# An antibody interface on a DUF982 domain-containing protein

A tyrosine, set among methionines and acidic side chains, was the only aromatic residue of the site studied on this DUF982 domain-containing protein. The binder was an antibody Fv, and each variant was compared with its parent, the best design up to that point. All structures and outcomes came from computational prediction, and none was measured.

Target sequence: MDDLIDAGDFDKPVRVEIGARELDVYSTLQAAEMLMYDWPIGETGARMEARMTCMKVLGGSEPPETARKAFTKAAKEADILAC

Starting heavy and light chains: VH: EVQLVESGGGLVQPGGSLRLSCAASGFKLSDGTINWVRQAPGKGLEWVGEIRFRVVETTTHYAESVKGRFTISRDDSKNSLYLQMNSLKTEDTAVYYCAREVFLLAGFGISAKILGPWGQGTTVTVSS VL: DIVMTQTPLSLSVTPGQPASISCKSSQSLLNSDGFNLLNWVLQKPGQSPQRLIYEASNRLSGVPDRFSGSGSGTDFTLKISRVEAEDVGVYYCMQSLTLWTFGQGTKLEIK

A model of the two together, with the target as the first chain:
Amino acid sequence: MDDLIDAGDFDKPVRVEIGARELDVYSTLQAAEMLMYDWPIGETGARMEARMTCMKVLGGSEPPETARKAFTKAAKEADILAC
Amino acid sequence: EVQLVESGGGLVQPGGSLRLSCAASGFKLSDGTINWVRQAPGKGLEWVGEIRFRVVETTTHYAESVKGRFTISRDDSKNSLYLQMNSLKTEDTAVYYCAREVFLLAGFGISAKILGPWGQGTTVTVSS
Amino acid sequence: DIVMTQTPLSLSVTPGQPASISCKSSQSLLNSDGFNLLNWVLQKPGQSPQRLIYEASNRLSGVPDRFSGSGSGTDFTLKISRVEAEDVGVYYCMQSLTLWTFGQGTKLEIK
Repeated sequence: MDDLIDAGDFDKPVRVEIGARELDVYSTLQAAEMLMYDWPIGETGARMEARMTCMKVLGGSEPPETARKAFTKAAKEADILAC
Repeated sequence: EVQLVESGGGLVQPGGSLRLSCAASGFKLSDGTINWVRQAPGKGLEWVGEIRFRVVETTTHYAESVKGRFTISRDDSKNSLYLQMNSLKTEDTAVYYCAREVFLLAGFGISAKILGPWGQGTTVTVSS
Repeated sequence: DIVMTQTPLSLSVTPGQPASISCKSSQSLLNSDGFNLLNWVLQKPGQSPQRLIYEASNRLSGVPDRFSGSGSGTDFTLKISRVEAEDVGVYYCMQSLTLWTFGQGTKLEIK
């Protein structure tokens, strides 16, 4: 039996703006990768909380909606949240 | 359950082309990195290439031995990848596997984990 | 490019005895967060490859605890504390820090 992780799919994607592009974030795993490697600003409380919430979801202790909300808040703070 | 299933192998003459498929089930292709690995008869494992799905950009990378001849692409409607192999050589004879790689978070660190079975592979034979 | 070198390339072990396989990389496999991105893969006879260990020392689910990985940076070791008949096959180390690179493989046989 292989190890498997749930990607923590969102019911509805979070749309963000990076440069001139609008991009959709569909899962907790995608959000986590973006928070770690592709974030437009430095470390903040909202960014850290979003990462920690993503870890909880990927570890199975929280529902994906909690990561979606935390990611949305961090994206709003970073001024990349699109309508 | 998470599965990757390779298909499309066969016999082809040198200089020919062949397209392999890697069908994913139990997860979305957008959830990480998929690698192609091959094994020539009686030989060890050789990495062929990757397609990495990042929100900001999808990227591909290839082993030097196949660069310019092989192309990885995707069909999101079928949750599938393709390995397009052109200008095939006898050295490309192998069993071809696809394999998933995902990241796990560990505090401020990242932990990568290969998930899912390596399927049974699909055999490509390049022969005159 | 990162070169992965395994020793020995072949190993013949009496059942119940320990086995040890060495893997050396041409560059450190520590990432910026302090994780060693070194994997161990087993290919049993007639089967597809399967992953045993990730991050140098973490066993995947279903891997018996007689398998253990250790090492850091450029030097890594896979140990089997008590070899069983089902452990036969070819063991590969694989770095995943920059793309993937496999070692040559170590064939484990029962004497």

Numbering is sequential along each chain. Binder residues are marked heavy or light, and unmarked residues belong to the target.

## The helical face and acidic amino terminus

Replacing R with V at heavy position 54 was predicted to destabilize the complex severely. In the parent, this CDR-H2 arginine formed a salt bridge with D38, which a short, uncharged valine cannot supply. That loss was a plausible cause, although the variant could not be placed reliably on the target. The arginine was kept.

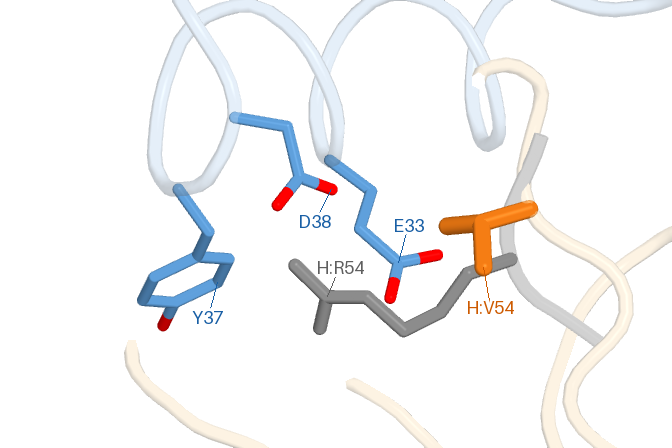
R to V at heavy position 54, with the old side chain gray, the new one orange, and target residues E33, Y37 and D38 blue. Throughout, dashed lines are the polar contacts of just the one model drawn; the text counts only contacts that most of the models share.

Versus the parent, the variant with L to S at heavy position 105 and G to E at heavy position 116 was predicted to be the weaker binder. Within CDR-H3, heavy L105 had rested against A32, M36 and M55, whereas heavy G116 had no persistent contact. No dependable pose emerged, and the loss of nonpolar surface could not be separated from the added charge. Both replacements were set aside.

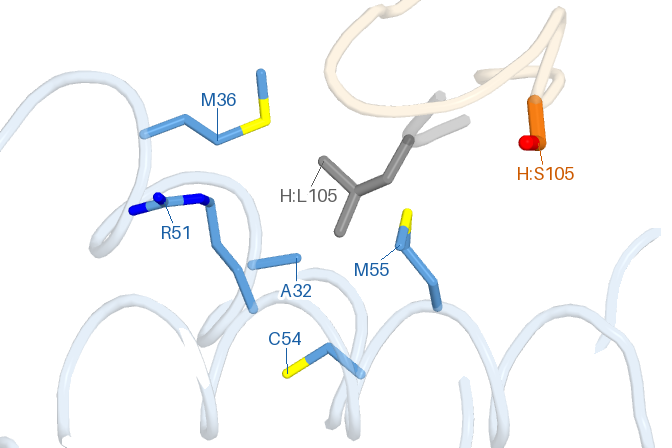
L to S at heavy position 105, laid onto the parent's pose, with A32, M36, R51 and M55.

According to the prediction, L to Y at light position 60 made the binder worse at holding the target. The CDR-L2 leucine had lain against D3. A larger aromatic ring may have fitted poorly there, but the variant's binding mode was too uncertain to confirm this. The starting design remained the parent.

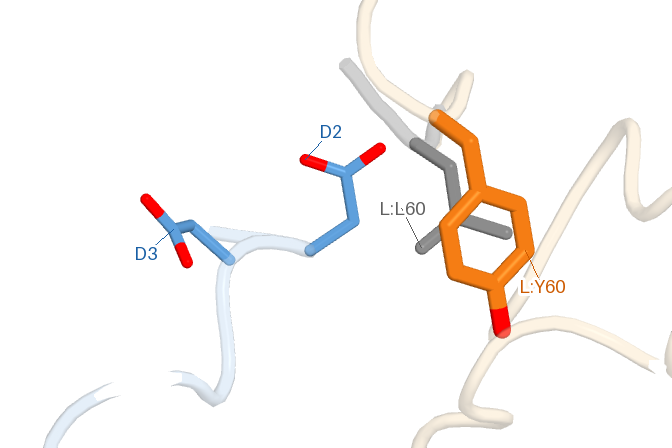
L to Y at light position 60, beside D2 and D3.

The replacement of D with F at heavy position 31 had essentially no computed effect on binding. The CDR-H1 aspartate had touched A7 and sat near the like charge of D9, while phenylalanine met L29, Q30 and E33 in a shifted pose. Gains elsewhere, including a salt bridge from heavy R100 to D6, may have been offset as heavy V56 left I18 and heavy L104 left I5. The replacement was not adopted.

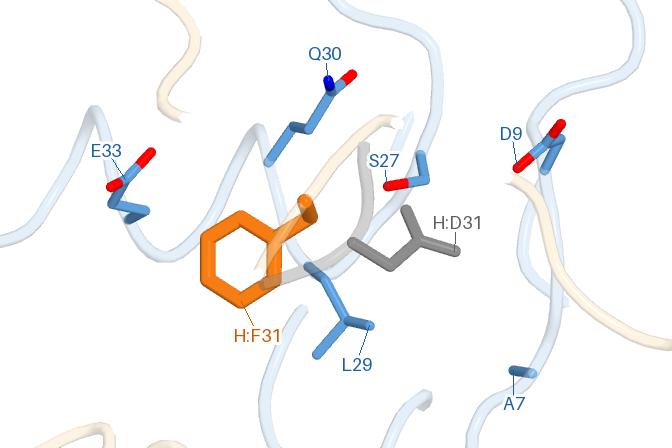
D to F at heavy position 31, with A7, D9, L29, Q30 and E33.

With A to L applied at heavy position 112, predicted binding was enhanced. Alanine had made no lasting contact from this CDR-H3 position, but leucine reached L4, M55 and L58, probably burying nonpolar surface that a methyl group could not cover. The pose also moved, bringing heavy D31 and heavy L104 against L29 and separating heavy L105 from M55. This variant became the parent.

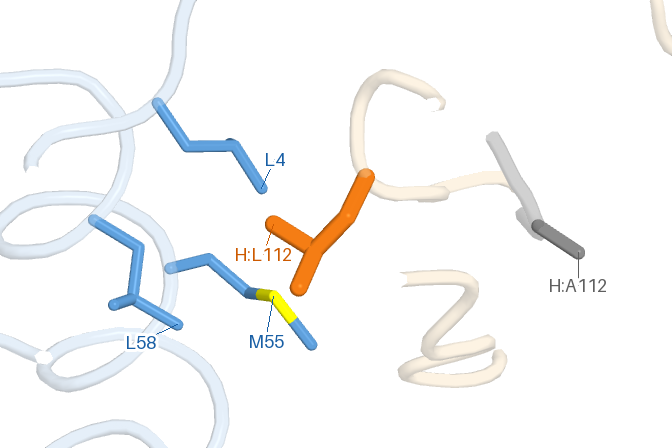
A to L at heavy position 112, with L4, M55 and L58 and the earlier binder laid onto the new pose.

## The heavy-chain loops and the margins of the site

The variant carrying G to Y at heavy position 26 and F to R at heavy position 53 showed diminished binding in the model. Heavy position 26 had no regular target partner before or after, and both side chains at heavy position 53 merely grazed E33. The contacts therefore did not explain the decline, and neither replacement was kept.

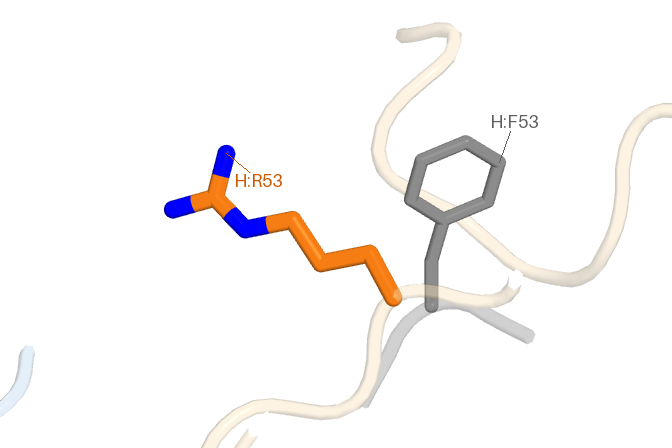
F to R at heavy position 53, with no target residue near enough to be drawn.

Replacing K with L at heavy position 113 was predicted to stabilize the complex. Lysine had only brushed D2, D3 and L4, and leucine only brushed D2, so direct contacts offered little explanation. Despite its acidic neighbors, the lysine had formed no salt bridge, and its charge may have contributed little. The leucine was carried forward.

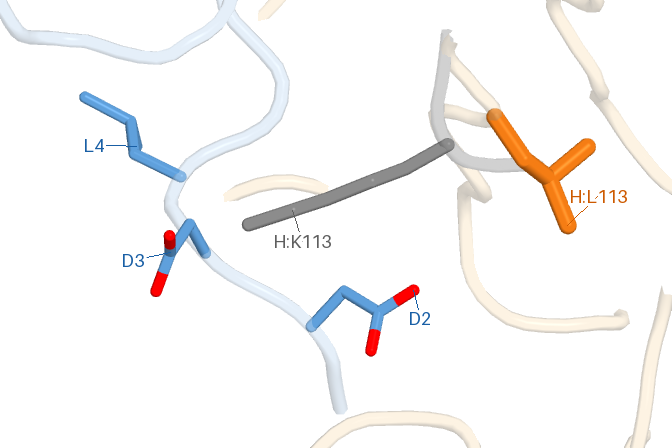
K to L at heavy position 113, near D2, D3 and L4.

Against this new parent, the variant with V to G at heavy position 56 was expected to be a much weaker binder. The CDR-H2 valine had packed against I18 and D38 and made a backbone hydrogen bond to R21, in a target strand. Glycine removes the side chain and frees the backbone, so it may have undermined both kinds of interaction. No reliable pose was obtained, and valine stayed.

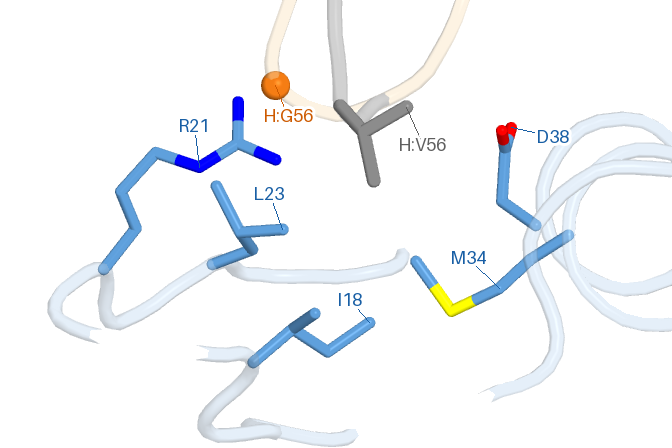
V to G at heavy position 56, with I18, R21, L23 and D38.

According to the prediction, L to P at heavy position 112 weakened the binder's hold on the target. Leucine had covered M55 and L58, whereas proline reached only M55. Heavy A106 also lost its backbone hydrogen bond to R51, and heavy I110 left M52, suggesting that the rigid ring disturbed the loop as well as shortening its reach. Leucine was retained.

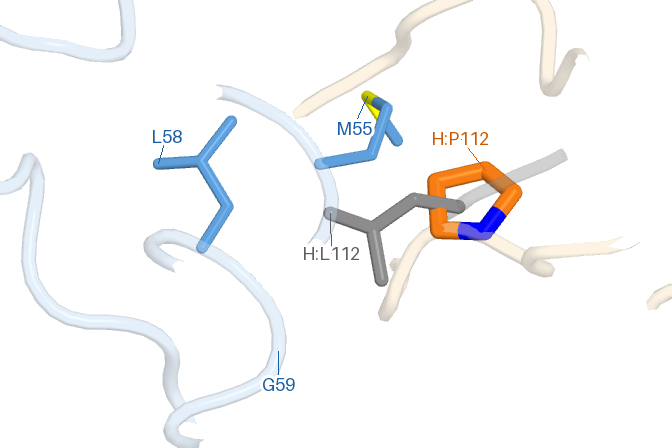
L to P at heavy position 112, with M55, L58 and G59.

Together, I to T at heavy position 114, P to I at heavy position 117 and S to K at light position 61 were computed to be unfavorable. Threonine gave up the isoleucine's contact with I5, and lysine, which only skimmed D3, lacked the serine's backbone hydrogen bond to D2. Heavy I117 gained L4, but in the altered pose heavy A106 parted from R51 and M55. No single replacement could be blamed, and all were dropped.

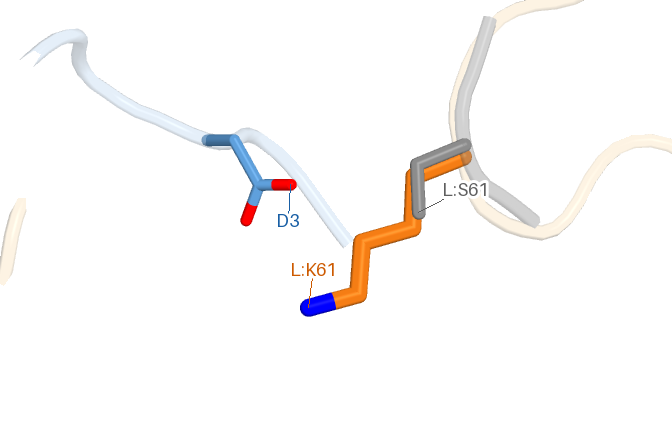
S to K at light position 61, with D3 and the earlier binder laid onto the new pose.

## The helix bearing Y37

With D to S at heavy position 31 and L to E at heavy position 115, modelled binding was enhanced. Serine preserved the contact with L29 and added a hydrogen bond to D6, although heavy V56 lost I18. Heavy L115 had scarcely met D2, and glutamate found no stable partner. A small neutral residue at heavy position 31 may have suited the acidic surroundings better than aspartate, but its share was not isolated. Both replacements passed into the parent.

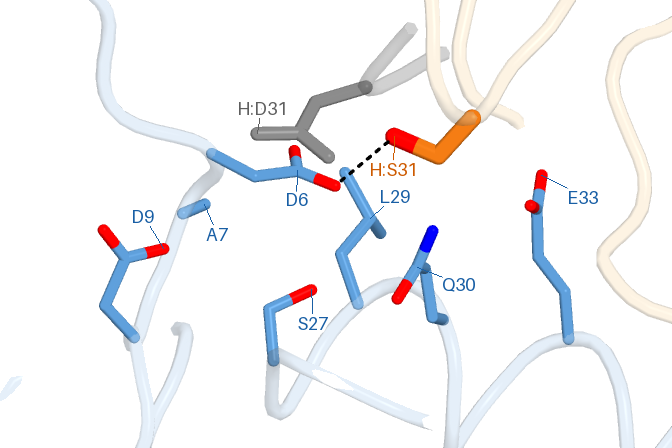
D to S at heavy position 31, with D6, D9, L29 and Q30.

The variant combining S to N at heavy position 30 with L to S at heavy position 105 showed enhanced predicted binding and became the parent. The backbone hydrogen bonds from these positions, to Q30 and Y37 respectively, persisted, while heavy positions 30 and 31 lost their hydrogen bonds to D6. These changes did not account for the gain. Serine at heavy position 105 had earlier belonged to a poorer variant, but its companion replacement now differed, and the leucine no longer had its original nonpolar contacts to lose.

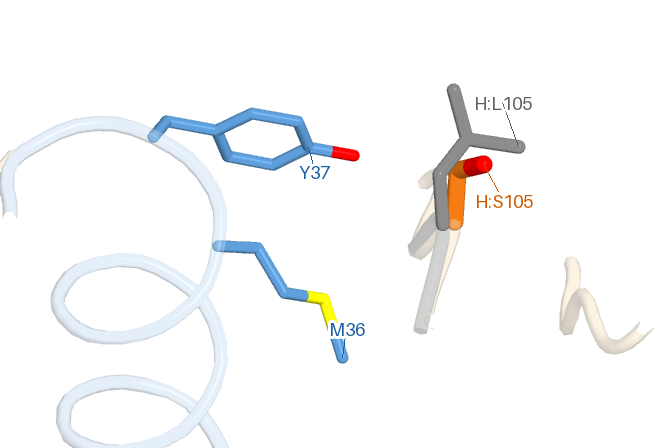
L to S at heavy position 105, beside M36 and Y37.

Replacing R with K at heavy position 54 and A with K at heavy position 106 was predicted to destabilize the complex greatly. Heavy K54 kept the salt bridge to D38 and the contact with E33 but lost Y37, perhaps because lysine lacks arginine's flat guanidinium group. Heavy K106 lay against M36 and Y37, abandoning alanine's backbone bond to R51 and its contact with M55. Backbone bonds from heavy G32 to E33 and heavy F103 to Y37 also disappeared. Either lysine could have been responsible, and neither was kept.

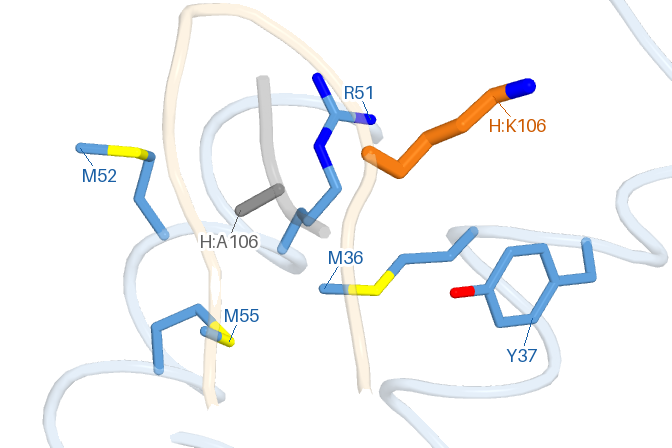
A to K at heavy position 106, with M36, Y37, R51 and M55.

## The methionine-rich surface and its neighbors

Versus the parent, the variant with S to T at heavy position 111 was predicted to bind about equally well. Both residues made only glancing contact with M55, so the extra methyl group apparently found little to cover. Heavy S105 lost its backbone bond to Y37 without evident net cost. The parent was unchanged.

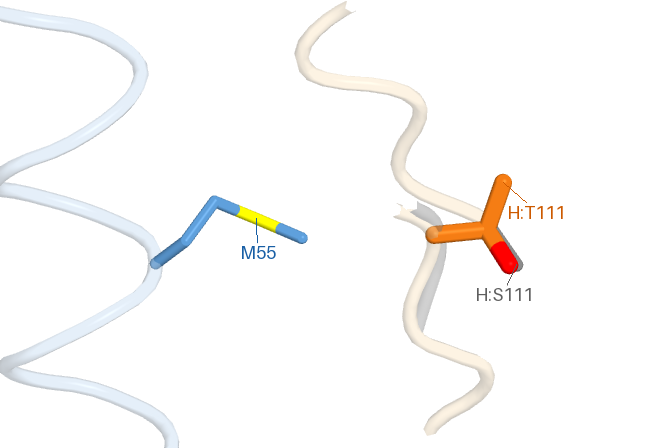
S to T at heavy position 111, near M55.

According to the prediction, F to P at heavy position 108, E to L at heavy position 115 and L to D at light position 60 together made the binder better at holding the target. The local contacts did not show why: proline lost phenylalanine's contact with M48, heavy position 115 stayed disengaged, and light D60 approached the like charge of D2. The benefit may have come from a shift in pose, in which heavy R54 moved its salt bridge from D38 to E33, heavy F103 met M36 and heavy S31 met L29, although heavy A106 lost its backbone bond to R51. The whole set was carried forward.

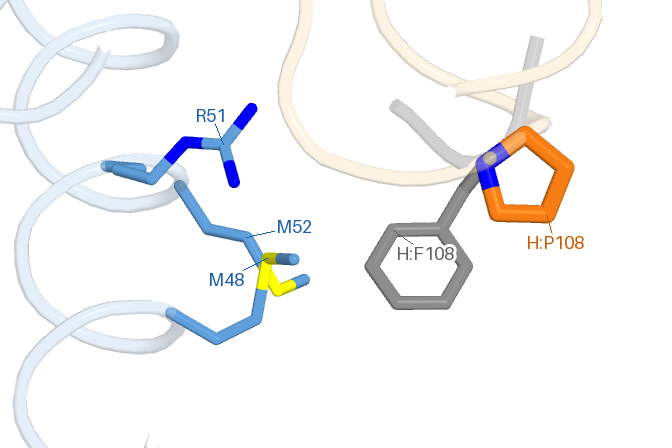
F to P at heavy position 108, with M48, R51 and M52.

The replacement of S with I at heavy position 31 was computed to be unfavorable. Isoleucine touched Q30 as well as L29, but heavy N30 lost its backbone bond to Q30, and heavy S111 and heavy L112 disengaged from M1. Because phenylalanine had been tolerated in an earlier parent, branching close to the backbone or the changed pose seemed likelier causes than size alone. Serine was retained.

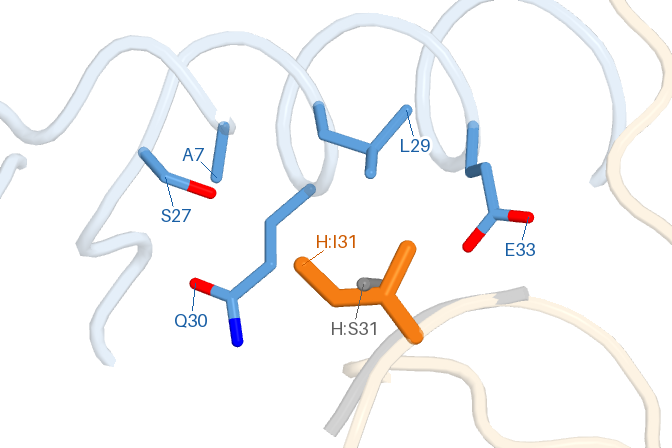
S to I at heavy position 31, with L29, Q30 and E33.

## The interface as a whole

The best design was the variant that introduced heavy P108 and light D60 and restored heavy L115. It also carried N30, S31, S105, L112 and L113 in the heavy chain. Its interface was modelled with confidence, and its predicted binding was far better than that of the starting design.

Final heavy and light chains: VH: EVQLVESGGGLVQPGGSLRLSCAASGFKLNSGTINWVRQAPGKGLEWVGEIRFRVVETTTHYAESVKGRFTISRDDSKNSLYLQMNSLKTEDTAVYYCAREVFLSAGPGISLLILGPWGQGTTVTVSS VL: DIVMTQTPLSLSVTPGQPASISCKSSQSLLNSDGFNLLNWVLQKPGQSPQRLIYEASNRDSGVPDRFSGSGSGTDFTLKISRVEAEDVGVYYCMQSLTLWTFGQGTKLEIK

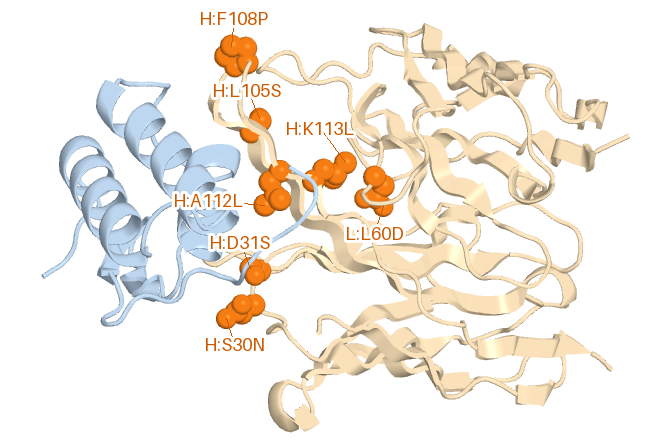
The final complex, with the target pale blue, the binder pale orange and side chains that differ from the start as orange spheres.

In CDR-H2, the predictions favored arginine at heavy position 54, lying against Y37 and pairing with E33 or D38, and valine at heavy position 56, beside I18 and R21. In CDR-H3 they favored leucine at heavy positions 112 and 113, each supported by a single replacement. In the final model, nonpolar side chains at heavy positions 103, 104, 110 and 112 covered M36, M52, M55 and M1, while backbone hydrogen bonds tied the heavy loops to Q30, E33, Y37, R51 and M1. Small, polar serine suited heavy position 31, and the light chain supplied complementary charges, with light D33 meeting the target's R51 and light R51 meeting D2.

The predictions disfavored valine at heavy position 54 and glycine at heavy position 56 most strongly, along with the paired lysines at heavy positions 54 and 106. They also argued against proline at heavy position 112, isoleucine at heavy position 31 and tyrosine at light position 60. Overall, they favored a binder that covered the target's methionines with nonpolar side chains while keeping its CDR-H2 anchors in place and its loop backbones close enough to form hydrogen bonds.